The binder covers a mostly helical surface of a LysR family transcriptional regulator from Azospirillum. Aromatic and aliphatic side chains lie there among charged ones, next to a loop with exposed backbone groups. The binder is an 83-residue miniprotein that meets this surface with its first two helices. All structures and binding changes described here are computed, not measured.

Target sequence: MTRLRIRIDFDTGGSVGPGKIMLLERIRETGSISAAARTLDMSYRRAWLLVDDLNRIFAEPVVSAAVGGKHGGGTALTAFGERVIEHYRAVERDAFAATTPRLEALEGMLNAGYGAGSNPADDGSFSGDPGLKPGCKPA

Starting binder sequence: MEEIIEEYQIEFYGTLMELRQKYPAPEAQRGVDELAAMIDEFVKELRAKPGLSPEEVRRELDEFKEIFFREVRKKRKEFEALQ

Predicted starting complex, target first:
Amino acid sequence: MTRLRIRIDFDTGGSVGPGKIMLLERIRETGSISAAARTLDMSYRRAWLLVDDLNRIFAEPVVSAAVGGKHGGGTALTAFGERVIEHYRAVERDAFAATTPRLEALEGMLNAGYGAGSNPADDGSFSGDPGLKPGCKPA
Amino acid sequence: MEEIIEEYQIEFYGTLMELRQKYPAPEAQRGVDELAAMIDEFVKELRAKPGLSPEEVRRELDEFKEIFFREVRKKRKEFEALQ
Repeated sequence: MTRLRIRIDFDTGGSVGPGKIMLLERIRETGSISAAARTLDMSYRRAWLLVDDLNRIFAEPVVSAAVGGKHGGGTALTAFGERVIEHYRAVERDAFAATTPRLEALEGMLNAGYGAGSNPADDGSFSGDPGLKPGCKPA
Repeated sequence: MEEIIEEYQIEFYGTLMELRQKYPAPEAQRGVDELAAMIDEFVKELRAKPGLSPEEVRRELDEFKEIFFREVRKKRKEFEALQ
């Protein structure tokens, strides 16, 4: 299935793409950066750096440091973080809807035999493009 | 080794996230960057040592942890003075 991967580069220099958003969604689901990183086959340090960057990109934290715990072991997606996810996924939906005729035209131009003999599933989120900020691959 | 390192990193980086959110001044943020670099440099050196047992890895990390949190306490006093 054809997918769009959208990276938003802000004038301030920060960027948000599907990898960072998927990490936030996994933090919402699991309740911790560590657990979220494991679901994405990502080191804790890399996940922490992505969260740290997101918390600096936006005016409010998207993930709170420790709430209520003595050692600060827990992390939580904030209400602000929920809105960031919501807006990003709306951008994706709106862009896909607006470009469907163009995507269909490009699909009609494809070589049906491309990748024969070697056909990895491509979800568009974590497949390597060296020009993108990786969200889930070590190294 | 990597599981043990991650146990300690969760505590170290968790502390840094708290400091970032509590002390927004640019000078404090640079200080947090320095603490992050300290963690990264130690872990890089630890990974470069061949043949450490799990007990030896923990001992190295425990020794570093004392040094790291001493530096954290020093930085926290400096950050409070910026507020």

## Step 1: I10Q

The binder's Ile10, in helix 1, rests against the target's Ser34 and Tyr44. Compared with the starting design, I10Q is predicted to bind far worse. The variant has no reliable pose. A branched hydrocarbon probably suits the tyrosine ring better than an amide, which is costly to remove from water.

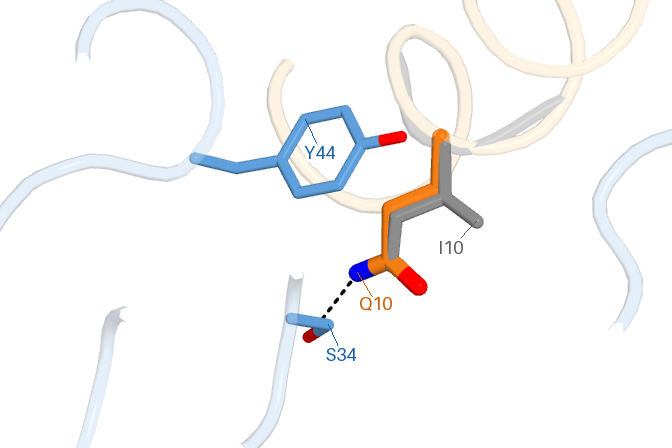
I10Q beside the target's Ser34 and Tyr44, with the old side chain in gray, the new one in orange and target residues in blue. Throughout, dashed lines are the polar contacts of just the one model drawn; the text counts only contacts that most of the models share.

## Step 2: E6Q

One turn earlier, the binder's Glu6 lies against the target's Tyr44 and hydrogen-bonds to its backbone. E6Q weakens the predicted interaction, and the binder's placement becomes uncertain. Glutamine has the same reach but no charge, which suggests that this backbone site prefers a carboxylate as its acceptor.

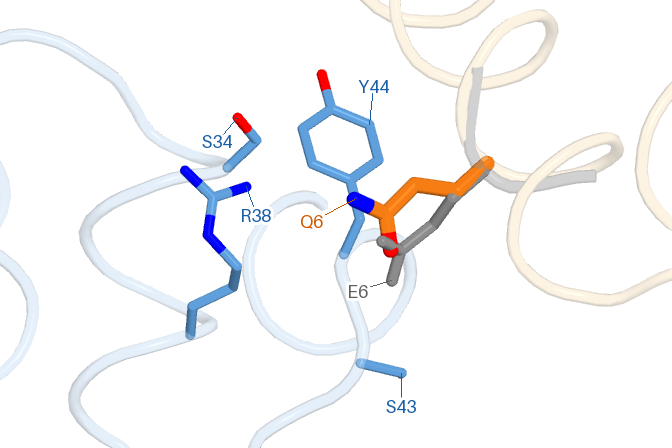
E6Q near the target's Ser43 and Tyr44.

## Step 3: E6D+I10F+Q21K

These mutations replace both Glu6 and Ile10 at the target's Tyr44, together with the binder's Gln21, which touches the target's Pro61 and hydrogen-bonds to the backbone of Val63 and Ala65. For predicted binding, the combination is highly detrimental. No dependable pose emerges. A shorter acid, a bulkier hydrophobe and the loss of an amide could each contribute.

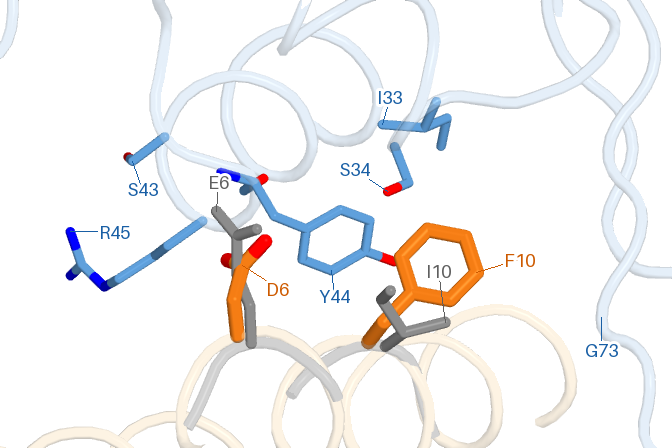
I10F and E6D, laid onto the earlier design's pose, near the target's Ser34 and Tyr44.

## Step 4: G14Y+M17T+E18Y

In the binder's helix 1, Gly14 grazes the target's Tyr44 and Trp48, Met17 packs against Trp48, Val51 and Ala65, and Glu18 touches Ala65. Under these three mutations, modelled binding is much worse, with no settled arrangement. Tyrosine may not fit where glycine was, and threonine lacks methionine's reach, but the effects cannot be separated.

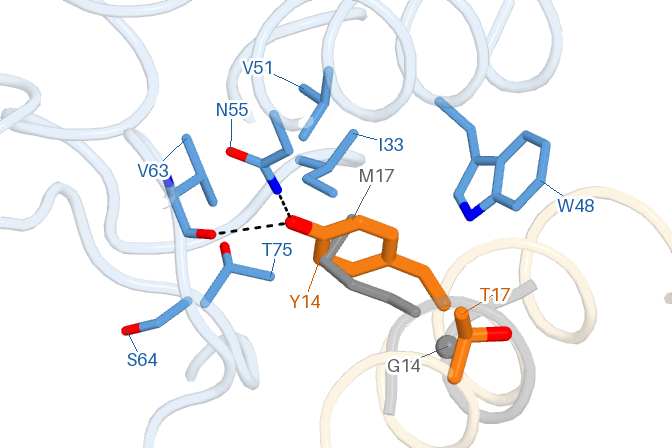
G14Y and M17T near the target's Ile33, Trp48 and Val51.

## Step 5: Q21R

Here only Gln21 changes, the binder residue that bonds to the target's loop at Val63 and Ala65. Against the best design so far, still the original, Q21R is computed to be far worse. Its contacts cannot be assigned with confidence. Glutamine's amide both donates and accepts hydrogen bonds, whereas the longer arginine only donates and may not match the loop's backbone.

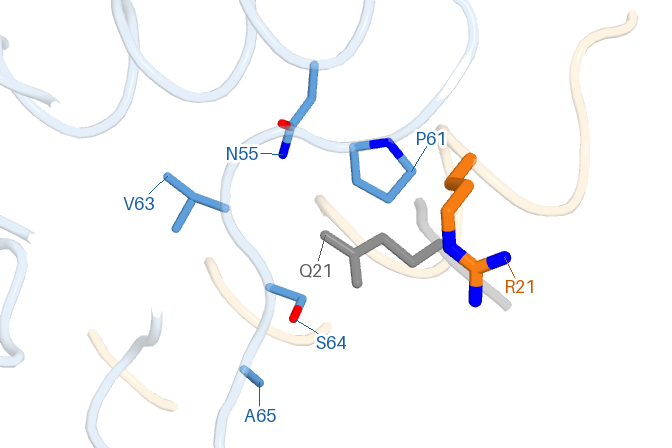
Q21R beside the target's Pro61, Val63 and Ala65.

## Step 6: Q9Y+E18D+D40N

The binder's Gln9 leans on the target's Tyr44 and its Glu18 on Ala65, while its Asp40, in helix 2, forms a salt bridge with Arg45. Together the mutations greatly weaken the predicted interaction and leave the pose unresolved. Removing the charge opposite Arg45 is one plausible cause, though two other contacts change with it.

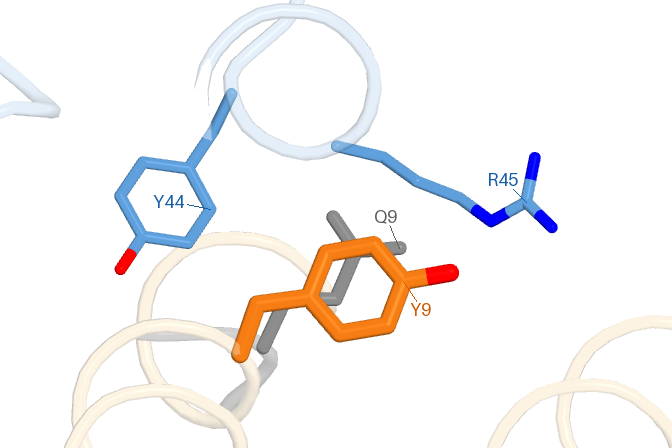
Q9Y beside the target's Tyr44 and Arg45.

## Step 7: Q21N

Q21N keeps the amide that the binder presents to the target's Val63 and Ala65 but shortens its stem by one carbon. The change is detrimental to predicted binding. Asn21 only skims the loop, the backbone hydrogen bonds are gone, and the binder's Met17 loses contact with Ala65. The amide apparently needs glutamine's full length to reach its partners.

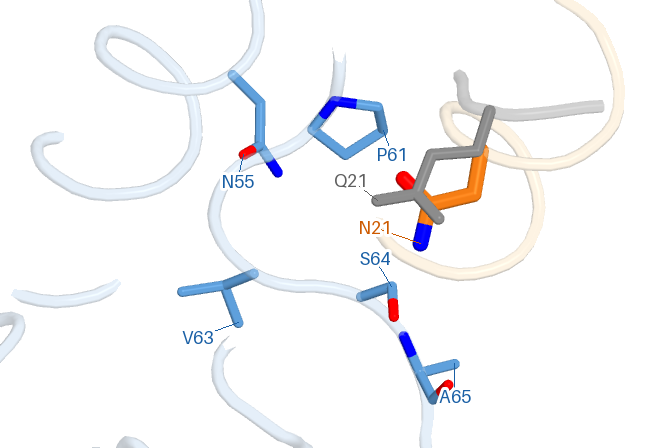
Q21N beside the target's loop, including Pro61, Val63 and Ala65.

## Step 8: Q21E

Q21E keeps the length of the binder's Gln21 and turns its loop-binding amide into a carboxylate. Binding is expected to be much worse, and no trustworthy pose is found. Glutamate cannot donate a hydrogen bond and may be repelled by backbone carbonyls, so length alone seems insufficient.

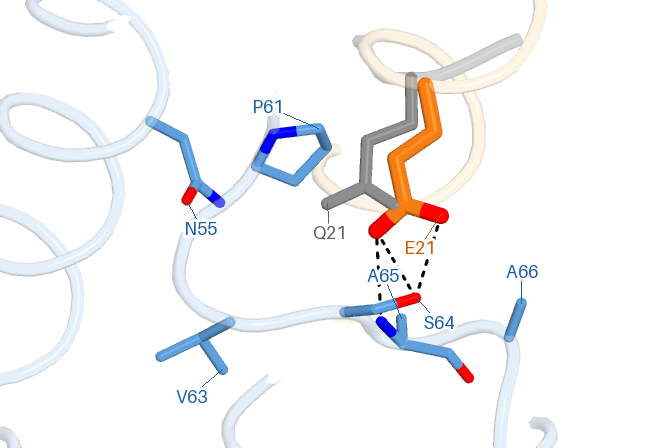
Q21E near the target's Val63, Ser64 and Ala65.

## Step 9: Q21F

Q21F puts an aromatic ring in place of the glutamine that bonds to the target's loop. Relative to the starting design, the prediction is worse. Phe21 packs against the target's Asn55, Pro61, Val63 and Ser64, but makes no hydrogen bonds, and the binder's Met17 again loses Ala65. The added packing does not appear to repay the lost polar contacts.

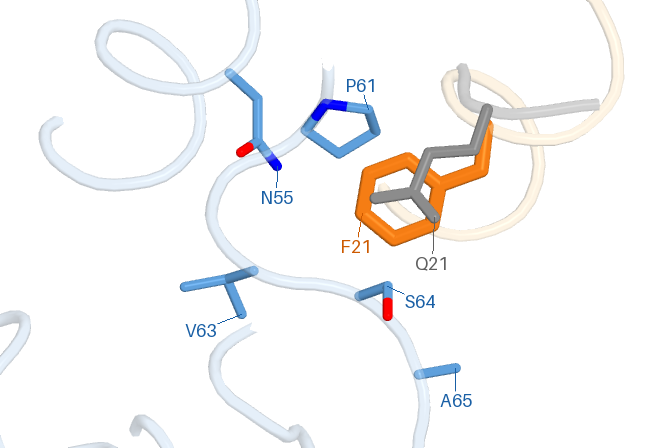
Q21F among the target's Asn55, Pro61, Val63 and Ser64.

## Step 10: D40N

D40N, now on its own, neutralizes the binder's aspartate that pairs with the target's Arg45. It weakens the modelled interaction. Asn40 still touches the arginine, but the salt bridge is lost, which points to charge as the useful feature. The drop is smaller than in step 6, so the other mutations there probably added to the damage.

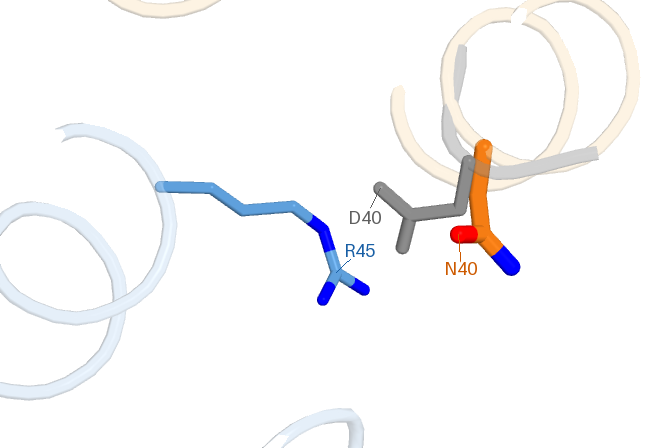
D40N opposite the target's Arg45.

## Step 11: Q9E+I10Q+A36M

The binder's Gln9 touches the target's Tyr44, its Ile10 touches Ser34 and Tyr44, and its Ala36, in helix 2, has no steady contact. For predicted binding the set is beneficial, and it becomes the best design so far, with all three mutations carried forward.

Met36 reaches the target's Trp48 and Leu49, adding nonpolar contact from the second helix. Gln10 stays against Ser34 and Tyr44 and gains a hydrogen bond to the serine. Glu9 only brushes Tyr44 and Arg45, though its charge may complement the arginine. Since I10Q alone was unfavorable, the gain probably comes from one or both of its companions.

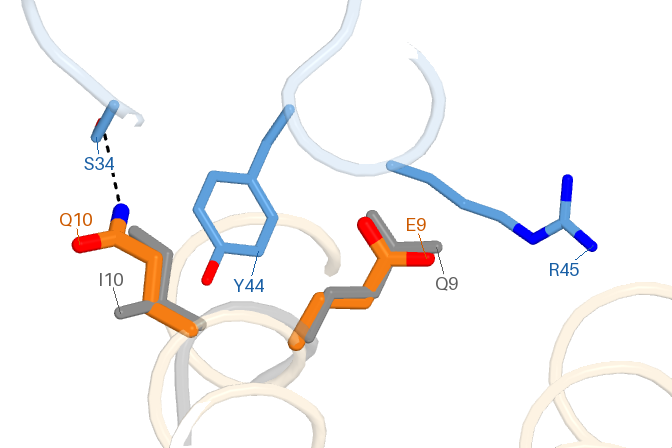
I10Q and Q9E near the target's Ser34, Tyr44 and Arg45.

## Step 12: Y13K

In the updated binder, Tyr13 packs against the target's Tyr44, Arg45 and Trp48. It also hydrogen-bonds to Arg45 and, through its own backbone, to Trp48. Under Y13K, predicted binding is far worse and the pose is no longer well defined. Lysine probably fails to replace the ring's broad surface, and it brings a positive charge toward an arginine.

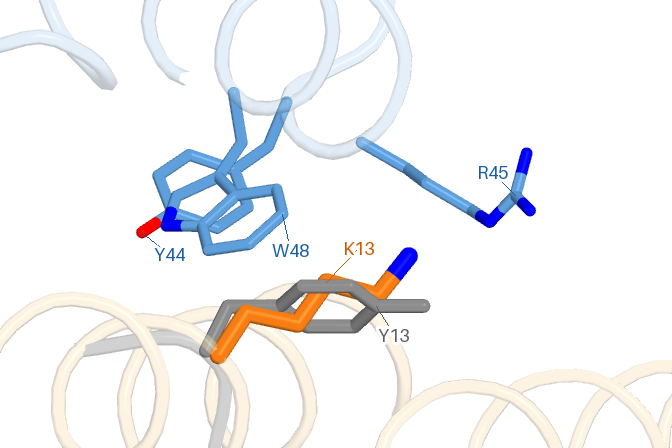
Y13K, laid onto the earlier design's pose, beside the target's Tyr44, Arg45 and Trp48.

## Step 13: L16A+M17Q+R20K

The binder's Leu16 rests on the target's Trp48, and Met17 now contacts Ile33, Trp48, Val51 and Ala65. The binder's Arg20 forms a salt bridge with Asp52, close to the target's like-charged Arg56. Compared with the best design so far, the variant is computed to be much worse, without a credible pose. Thinner nonpolar cover on Trp48 is a likely factor, although lysine may also pair less well with Asp52.

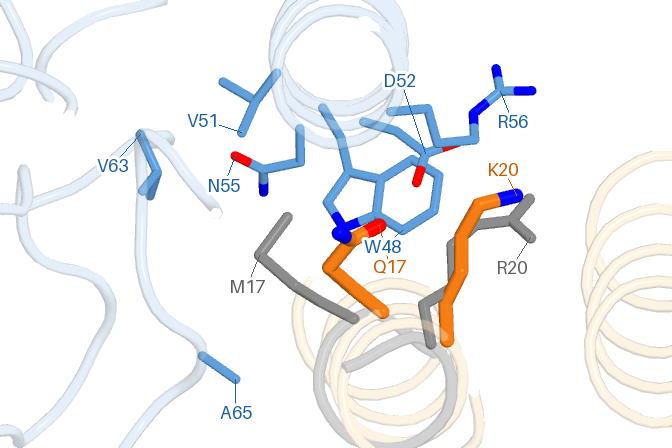
M17Q and R20K, laid onto the earlier design's pose, near the target's Trp48, Val51 and Asp52.

## Step 14: E9F+M17F+E18W

Aromatic rings replace the binder's Met17, in its nonpolar patch, and two glutamates with only glancing contacts, Glu9 at the target's Tyr44 and Arg45 and Glu18 at Ala65. The predicted interaction weakens sharply, and the binder cannot be placed reliably. Crowding or the loss of two negative charges could be responsible, and no single mutation can be blamed.

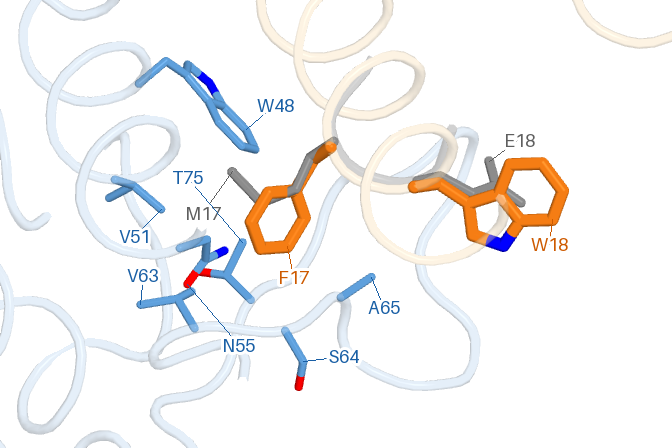
M17F and E18W near the target's Trp48, Val51 and Ala65.

## Step 15: M17Y

M17Y alone replaces the binder's methionine among the target's Ile33, Trp48, Val51 and Ala65. It is strongly detrimental to modelled binding and yields no clear pose. A flexible, nonpolar chain can probably adapt to this patch as a rigid ring cannot. That reading also fits the combinations containing threonine, glutamine or phenylalanine here.

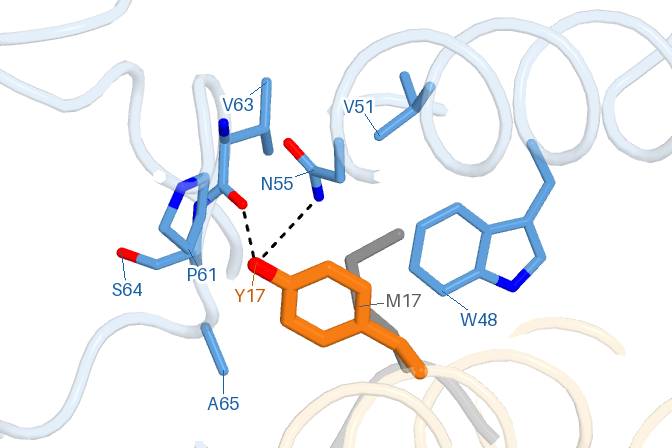
M17Y beside the target's Trp48, Val51 and Ala65.

## Step 16: E9T

The binder's Glu9 makes only light contact with the target's Tyr44 and Arg45. Under E9T, binding is predicted to be far worse. Thr9 has no persistent contact with the target, but losing so light a touch does not explain so large a change. Longer-range attraction to Arg45 may matter, as may threonine's poorer fit in a helix.

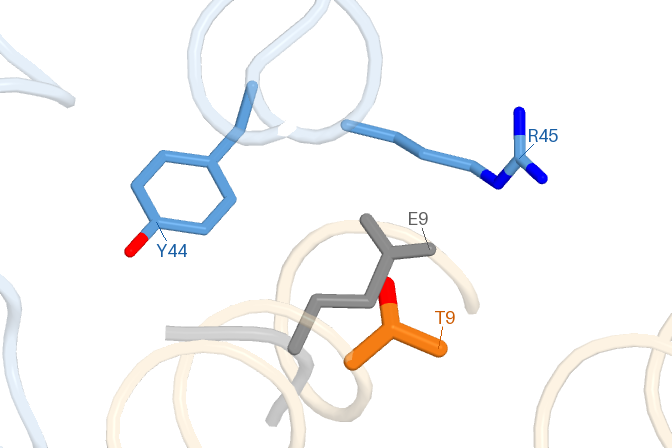
E9T near the target's Tyr44 and Arg45.

## Step 17: Q10I

The binder's Gln10 packs against the target's Ser34 and Tyr44 and hydrogen-bonds to the serine, and Q10I restores the original residue. Against the best design so far, predicted binding is better, and the mutation is kept. Ile10 packs on Tyr44 alone. As step 1 also suggests, nonpolar contact with this ring seems worth more than a hydrogen bond to Ser34.

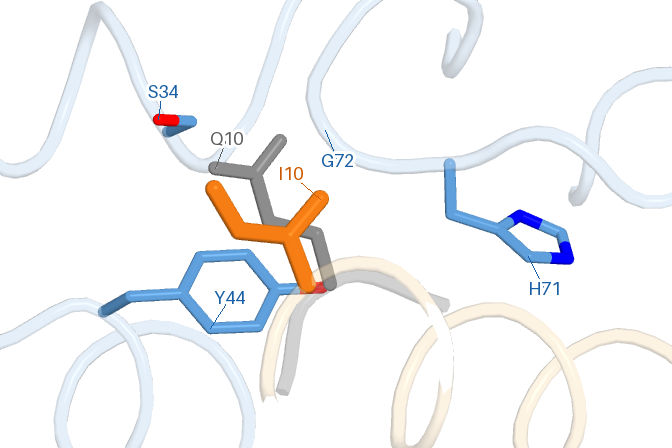
Q10I beside the target's Ser34 and Tyr44.

## The resulting design

The best design overall comes from step 17 and differs from the start only by Q9E+A36M. It is predicted to bind far better than the starting design, with a confidently modelled interface. Neither mutation was added alone, so their shares of the gain are unknown.

Final binder sequence: MEEIIEEYEIEFYGTLMELRQKYPAPEAQRGVDELMAMIDEFVKELRAKPGLSPEEVRRELDEFKEIFFREVRKKRKEFEALQ

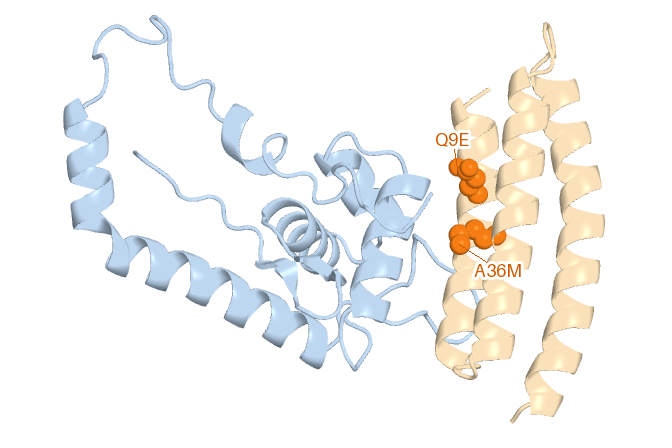
The final complex, with the target in pale blue, the binder in pale orange and the side chains changed by Q9E+A36M as orange spheres.

## What this target wants from a binder

The predictions favor a largely nonpolar core around the target's Tyr44 and Trp48. The binder supplies isoleucine at position 10 for Tyr44, tyrosine at 13 for both rings and Arg45, and flexible methionine at 17 for Ile33, Trp48, Val51 and Ala65. Leu16 and Met36 add cover on Trp48, though neither is tested separately.

Around this core they favor closely matched polar groups on the binder: glutamate at 6 for the backbone of Tyr44, aspartate at 40 for Arg45, and glutamine at 21 for the backbone of Val63 and Ala65. Glutamate at 9 is much preferred to threonine despite its faint contacts. Arg20 pairs with the target's Asp52, but its individual worth is untested.

The changes to avoid, by the same predictions, are neutralizing the acids at 6 and 40, putting glutamine at 10, lysine at 13 or tyrosine at 17, and altering the length or chemistry of Gln21.